A histidine on one of the target's helices sits where two loops of the starting nanobody meet, with leucines nearby and charged residues around the edges. The target is a LysR family transcriptional regulator from Spirochaetales, possibly just one domain of it.

Target sequence: MDLDHRFGVRFTLKGSCGPFFGPGVVRLLCHIRSGLSLNKAAREMRMAYSKAWRIVKEAEKEFGFPLLESSIGGRDGGGSRLTSRGESVLDAYLLIEHQLLETAQRLYDQQLEPLLNPPK

Starting nanobody: QVQLVESGGGSVQAGGSLRLSCAASGSPLSHYITGWFRQAPGKEREGVAALFGRFGITYYADSVKGRFTVSLDNAKNTVYLQMNSLKPEDTALYYCAAGLGSFPLGLRPDDYDYWGQGTQVTVSA

Folding the sequences together gives this model.
């Protein structure tokens, strides 16, 4: 936790077998949206490619639609990009997470921070 | 993936205005949270303003609220910081930043992945 935030918030969607969509897979998808292949996005996050592939496939299974699509004839023989629904889910997640964090910051500032750092 | 170049810094008397520009290449800034940070000599880098351009959400440090405005021009892939009613305390090296993070409070330097080289703003009394 950096010095500007005395707390953290994790927003995670849960499915039939536990968590399936949270900060890790979301950051992976953000890298792909910015232009990286799945392999390069995993490497950027110091994550094994097989793990990156599995967490994306698990999320697709839980949502019931693809998050990534292949690009035939891409430079690495099948690059990936977000599907339209993948883009929509990613945007929704980011907006929800943002609003949760704003609310948490306000409540922390009102209810907890004064108890930890009394004025005077 | 994105490269950022700031411009528009300079010297101005207190009460004056400046507009900083941050031109981006390599990827659309609408995919990022963009922010302006500043660092005065001997101080830690602090967040000034941020824009979650995809949603039109802005953040400002309390010290600049009402005086500074952040905006994005998607066609030029450029984020701006309009600085009005400048004070000597605004003197600093100003940085443009872009982030892909999951925790977009917008004013934490650690949430940003890409940084420009900075542009100096000096406000004389």

That histidine is the target's His98, and the two loops are the binder's CDR2 and CDR3. Numbering is sequential along each chain, rather than by an antibody scheme. All structures and binding outcomes here are computed, not measured. Each round makes substitutions in the binder's parent sequence, the best design up to that point, and is judged against it.

## Round 1: Three CDR3 positions

Ser102Glu, Phe103Lys and Arg108Asn replace residues that only graze the target, at Val26 and Glu97, Glu97 and Leu101, and Asp4 and His5 respectively. Predicted affinity is far lower, and no reliable pose emerges. The new glutamate might be repelled by target Glu97, but any of the three could contribute.

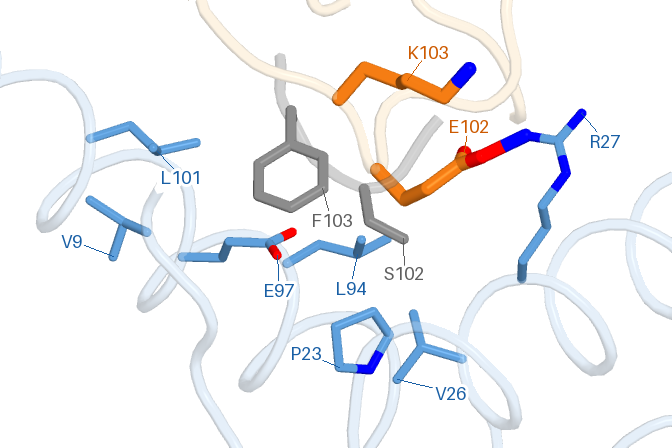
Ser102Glu and Phe103Lys near target Val26, Glu97 and Leu101, with old side chains gray, new ones orange and target residues blue. Throughout, dashed lines are the polar contacts of just the one model drawn; some don't hold up in repeat predictions, and the text doesn't count them.

## Round 2: Position 100

Leu100Gln changes a CDR3 leucine that rests against the target's Cys30, His31 and Ser34. The variant is predicted to bind much more weakly and cannot be placed with confidence. Since this is the only substitution, the likely reading is that the patch favors a compact nonpolar side chain over an amide that is costly to strip of water.

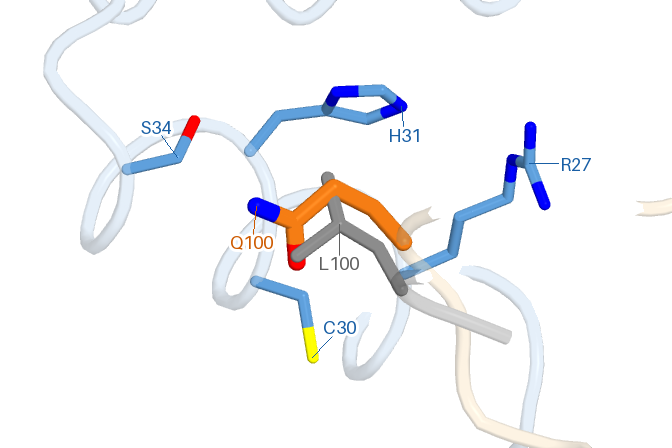
Leu100Gln beside target Cys30, His31 and Ser34.

## Round 3: Positions 59, 109 and 110

Tyr59Asn removes a CDR2 ring that hydrogen-bonds to target His98 and lies against it and Glu102. Pro109His and Asp110Lys alter CDR3 residues with no lasting contact. Predicted binding is essentially unchanged, and the parent stays. Asn59 makes no persistent contact, Lys110 only brushes target Asp2, and binder Leu105 leaves target Leu101. The tyrosine seems dispensable, unless the other changes compensate.

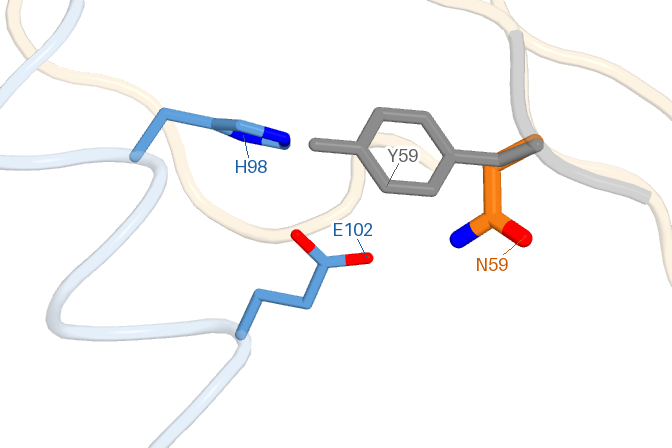
Tyr59Asn beside target His98 and Glu102.

## Round 4: Positions 52, 104 and 110

Phe52Trp enlarges a CDR2 ring that scarcely reaches target Leu94. Pro104Gly removes a proline that sits on target His98 and hydrogen-bonds to it through the backbone, while Asp110Glu lengthens a side chain with no regular partner.

This design comes out ahead in the prediction, and all three substitutions carry forward. Trp52 covers target Leu94 and His98, Gly104 just grazes Leu101, and Glu110 still has no partner. Binder His31 also settles against target Ser34. The broader indole plausibly fills space that phenylalanine leaves open, though its share is not isolated.

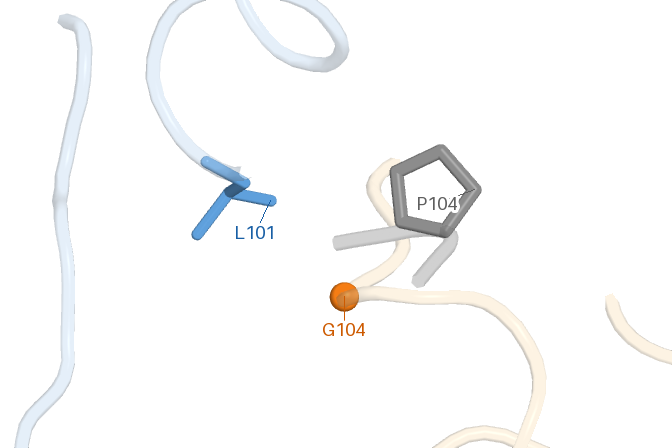
Pro104Gly near target Leu101, with the old binder laid onto the new pose.

## Round 5: Positions 27, 55 and 102

Ser27His in CDR1 and Ser102Arg in CDR3 replace serines that hydrogen-bond to the target's Ser34 backbone and Glu97, respectively. Phe55Tyr adds a hydroxyl to a CDR2 ring lying on target Asp91, Leu94 and Leu95.

The result is a poorer predicted binder, docked differently. Tyr55 moves to target Val26, Arg27 and Glu97, His27 bonds to target Glu102, and Arg102 barely reaches target Arg33. These new contacts apparently fail to replace the original fit.

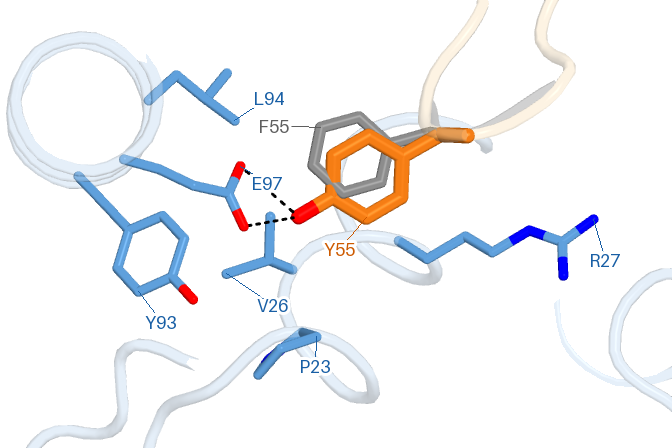
Phe55Tyr near target Val26, Arg27 and Glu97, with the old binder laid onto the new pose.

## Round 6: Position 59

Tyr59Trp, made alone, replaces the tyrosine that contacts and hydrogen-bonds to target His98. Predicted affinity is higher, and this becomes the parent sequence.

Trp59 stays against His98 but now hydrogen-bonds to target Glu102, suggesting that an indole can cover the histidine while offering its NH to the carboxylate. Binder Phe103 gains contact with target Arg27, while binder Ser102 loses its bond to Glu97 and Leu105 its contact with target Glu102.

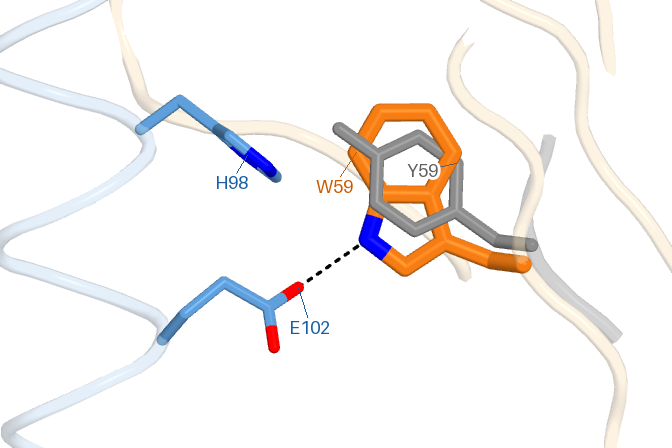
Tyr59Trp beside target His98 and Glu102.

## Round 7: Positions 54, 57 and 110

Arg54Asp reverses a CDR2 charge that forms salt bridges with target Glu87 and Asp91, despite lying close to target Arg33. Ile57Asn changes a residue resting on target His98, and Glu110Asn one with no stable contact.

Predicted binding is greatly reduced. The pose shifts, Asp54 finds no partner, and Asn57 bonds to the target's Met1 backbone, His98 and Glu102. Binder Trp52 leaves Leu94 and Phe55 leaves Asp91. Repulsion between Asp54 and the acidic pair is a likely contributor.

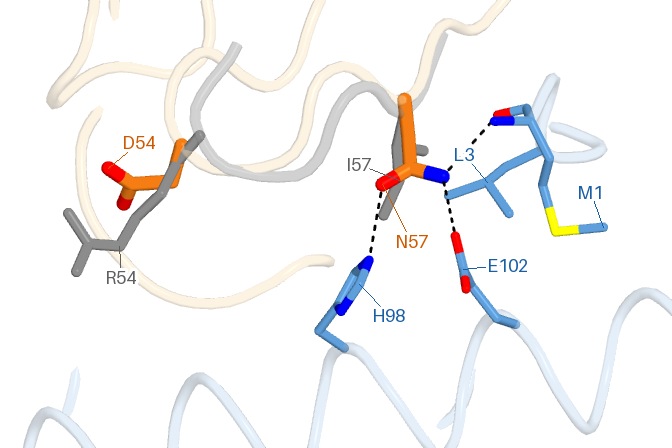
Ile57Asn and Arg54Asp, with target Met1, Leu3, His98 and Glu102 drawn and the old binder laid onto the new pose.

## Round 8: Positions 32, 100 and 102

Tyr32Ile alters a CDR1 residue grazing target Ser34, and Leu100Trp enlarges the leucine on target Cys30 and His31. Ser102Ala trims a serine loosely touching target Val26, Arg27, Leu94 and Glu97. The variant falls far behind in the prediction, with no dependable pose. Tryptophan may be too bulky for the leucine's place, although the other substitutions cloud the case.

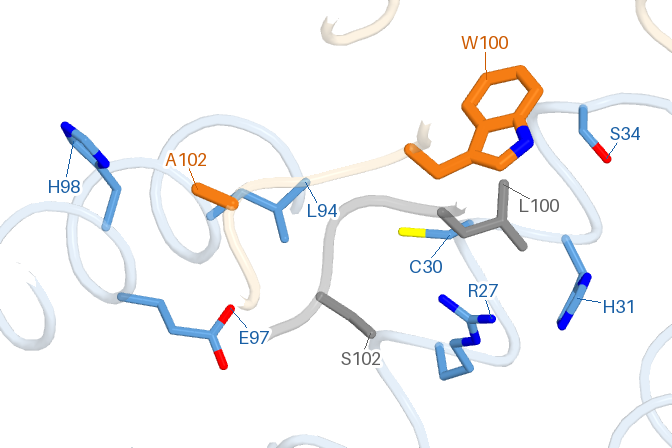
Leu100Trp and Ser102Ala near target Arg27, Cys30, His31 and Glu97.

## Round 9: Positions 31, 59 and 104

His31Asn changes a CDR1 residue lying on target Ser34, Trp59Tyr restores the earlier ring at target His98, and Gly104Ser modifies a glycine skimming target Glu97 and Leu101. This version is predicted to bind more weakly. Asn31 bonds to the target's Arg33 backbone, Ser104 makes no lasting contact, and Tyr59 bonds to His98 instead of Glu102. Undoing round 6 could explain much of the decline.

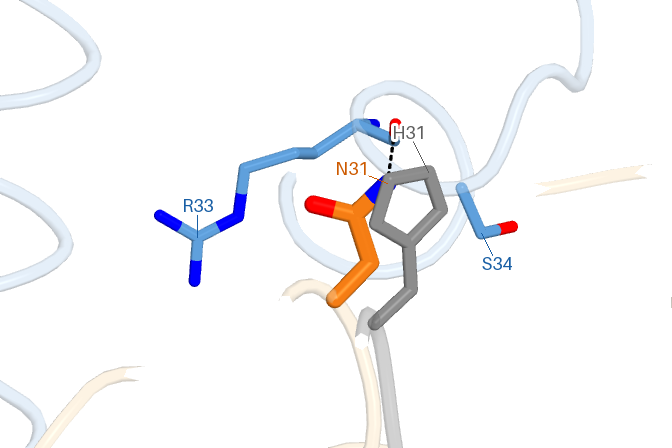
His31Asn beside target Arg33 and Ser34.

## Round 10: Positions 55, 102 and 113

Phe55Leu removes the ring on target Asp91 and Leu95, and Ser102Ile replaces the loosely held serine. Asp113Gln neutralizes the CDR3 partner in a salt bridge with target Arg27.

Predicted affinity drops sharply. Leu55 touches target Asp91 and Leu94, and Ile102 meets Arg27 and Cys30, but Gln113 is unpaired and Trp52 leaves His98. Losing both the aromatic surface and the charge pair may outweigh the new packing.

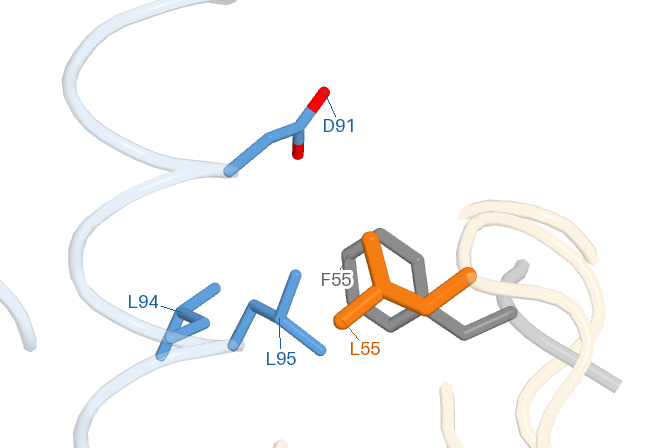
Phe55Leu beside target Asp91, Leu94 and Leu95.

## Round 11: Positions 27, 52 and 113

Ser27Leu removes the hydroxyl bonded to the target's Ser34 backbone, Trp52Asn the indole over target Leu94 and His98, and Asp113Gly the charge paired with target Arg27. The design is a much poorer predicted binder, with no trustworthy pose. Three separate contacts are stripped at once, so the blame cannot be divided.

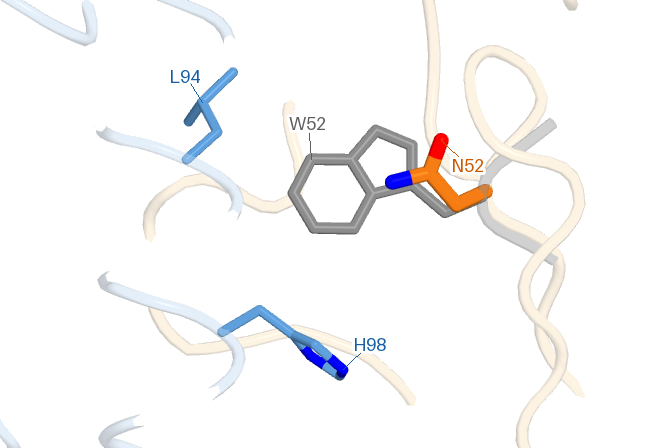
Trp52Asn near target Leu94 and His98, with the variant laid onto the earlier design's pose.

## Round 12: Positions 27, 102 and 104

Ser27Arg, Ser102Tyr and Gly104Ala enlarge three small residues. The first bonds to the target's Ser34 backbone, and the others lightly touch the surface around target Glu97. Predicted affinity stays about level, so the parent is retained.

Binder Arg27 keeps the backbone bond and reaches target Gly35, Tyr102 lies on target Arg27 and Cys30, and Ala104 grazes Leu101. Both Phe103 and Asp113 lose hold of target Arg27, so gains and losses may cancel.

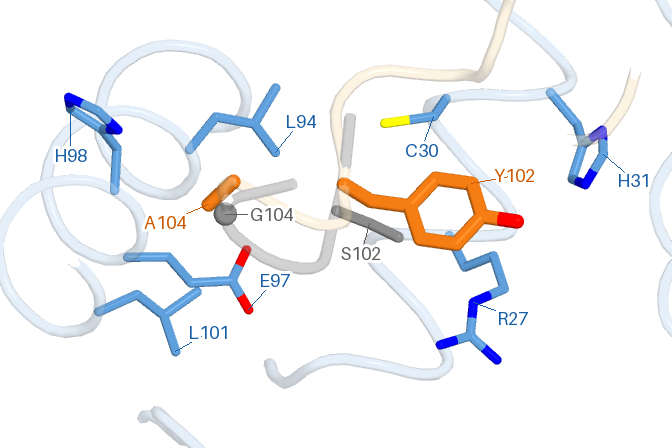
Ser102Tyr and Gly104Ala near target Arg27, Cys30 and Leu101.

## Round 13: Positions 31, 57 and 102

His31Thr changes the residue on target Ser34, Ile57Leu reshapes the one on target His98, and Ser102Thr adds a methyl to the serine grazing target Arg27. Predicted binding is improved, and all three enter the parent sequence.

Thr31 touches target Arg33 and Ser34, Leu57 stays on His98, and Thr102 both contacts and hydrogen-bonds to Arg27. Binder Gln1 gains a bond to target Glu44 and the Gly104 backbone one to His98, although Trp52 leaves His98 and Phe103 leaves Arg27. Threonine's pairing of hydroxyl and methyl may suit the arginine, but the credit is shared.

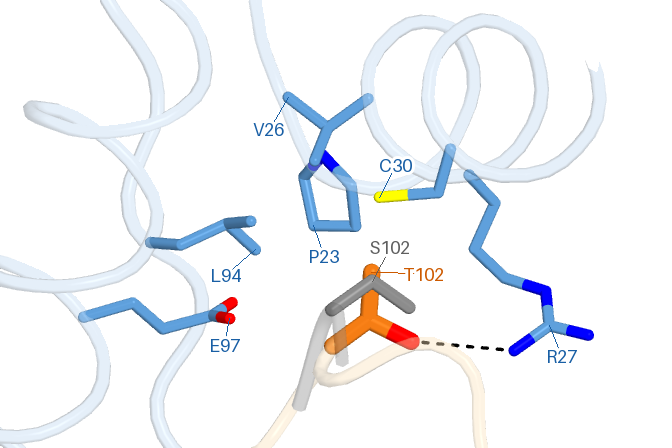
Ser102Thr near target Val26, Arg27 and Cys30.

## Round 14: Positions 54, 101 and 114

Arg54Met removes the charge bridging target Glu87 and Asp91. In CDR3, Gly101Arg adds bulk where glycine skims target Leu94 and Glu97, and Tyr114Ser shortens a residue bonded to target Glu44. The variant is predicted to bind far more weakly and has no convincing pose. Lost salt bridges would fit with round 7, though crowding at position 101 is also plausible.

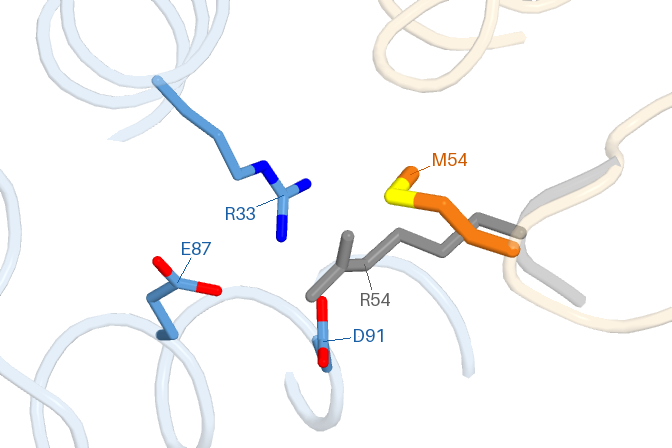
Arg54Met beside target Arg33, Glu87 and Asp91.

## Round 15: Positions 99, 102 and 110

Gly99Ser changes a CDR3 residue with no regular contact, Thr102Ser reverts the threonine on target Arg27, and Glu110Asp shortens a glutamate now paired with target Arg6. Predicted affinity is lower. Ser99 finds no partner and Asp110 keeps the salt bridge, but Ser102 no longer holds Arg27, and binder Phe55 leaves Leu94. This supports a role for threonine without isolating it.

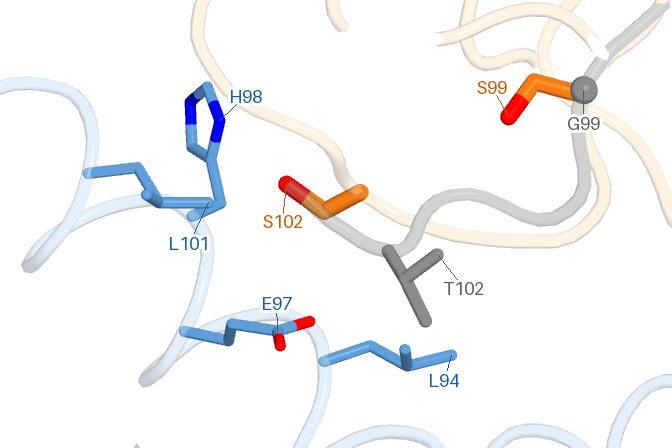
Thr102Ser and Gly99Ser, with target Leu94, Glu97 and His98 drawn and the old binder laid onto the new pose.

## Round 16: Position 99

Gly99Asp alone places a carboxylate where glycine makes no persistent target contact. The design comes out far behind in the prediction. Asp99 has no partner either, yet binder Arg108 loses its bond to the target's Phe7 backbone and Tyr114 its bond to target Glu44. Direct contacts do not explain this; a side chain here may distort CDR3, which would also fit round 15.

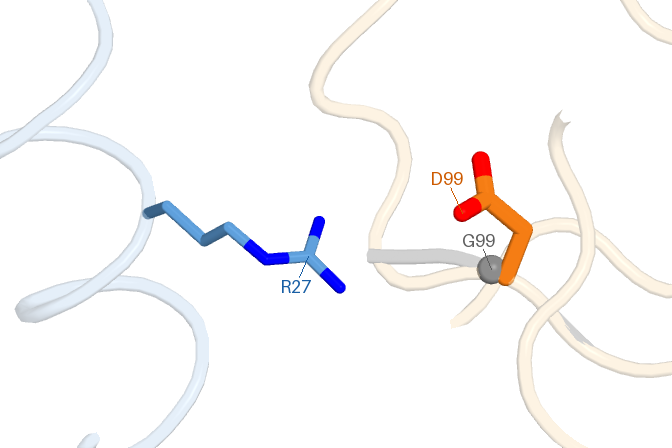
Gly99Asp, with target Arg27 drawn.

## Round 17: Positions 57, 103 and 113

Leu57Ile reverts the residue on target His98. Phe103Lys replaces a residue that rests on target Pro23 and bonds through its backbone to Glu97, and Asp113Glu lengthens the partner of target Arg27.

There is no clear change in predicted binding, and the parent stands. Ile57 and Glu113 preserve their contacts, Lys103 only brushes target Glu97 and Leu101, and Trp52 regains His98. Lysine's tolerance here suggests that it is not the sole cause of the drop in round 1.

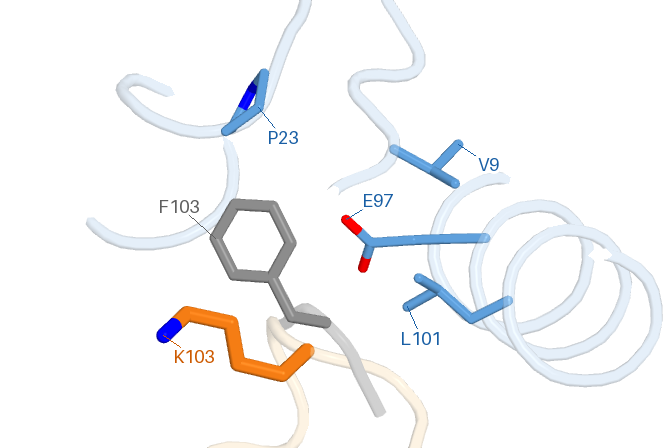
Phe103Lys near target Pro23, Glu97 and Leu101.

## What the target asks of a binder

The best design overall comes from round 13 and carries His31Thr, Phe52Trp, Ile57Leu, Tyr59Trp, Ser102Thr, Pro104Gly and Asp110Glu. It is predicted to bind much more tightly than the starting nanobody, with moderate confidence in the modelled interface.

Final sequence: QVQLVESGGGSVQAGGSLRLSCAASGSPLSTYITGWFRQAPGKEREGVAALWGRFGLTWYADSVKGRFTVSLDNAKNTVYLQMNSLKPEDTALYYCAAGLGTFGLGLRPEDYDYWGQGTQVTVSA

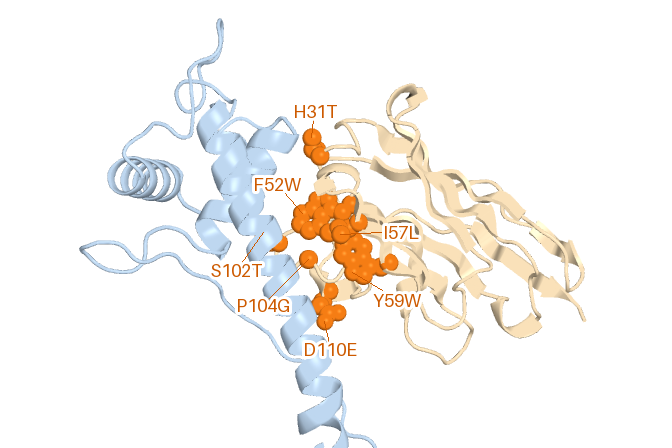
The whole final complex, with the target pale blue, the binder pale orange and side chains that differ from the start shown as orange spheres.

The predictions favor a nonpolar CDR2 face over target Leu94, Leu95 and His98: tryptophan at binder position 52, phenylalanine at 55, leucine or isoleucine at 57, and a tryptophan at 59 that also bonds to target Glu102. On the target's other contact helix, they favor binder Leu100 against Cys30 and His31, Thr102 against Arg27, and Thr31 against Arg33 and Ser34. Around the edges they favor complementary charge, with binder Arg54 facing target Glu87 and Asp91, and aspartate or glutamate at 113 facing target Arg27.

Single substitutions give the firmest evidence: choose Trp59, and avoid glutamine at 100 and aspartate at 99, where glycine seems to preserve the loop. The combined substitutions add more tentative warnings against extra bulk at 100, a small polar residue at 52, and loss of charge at 54 or 113.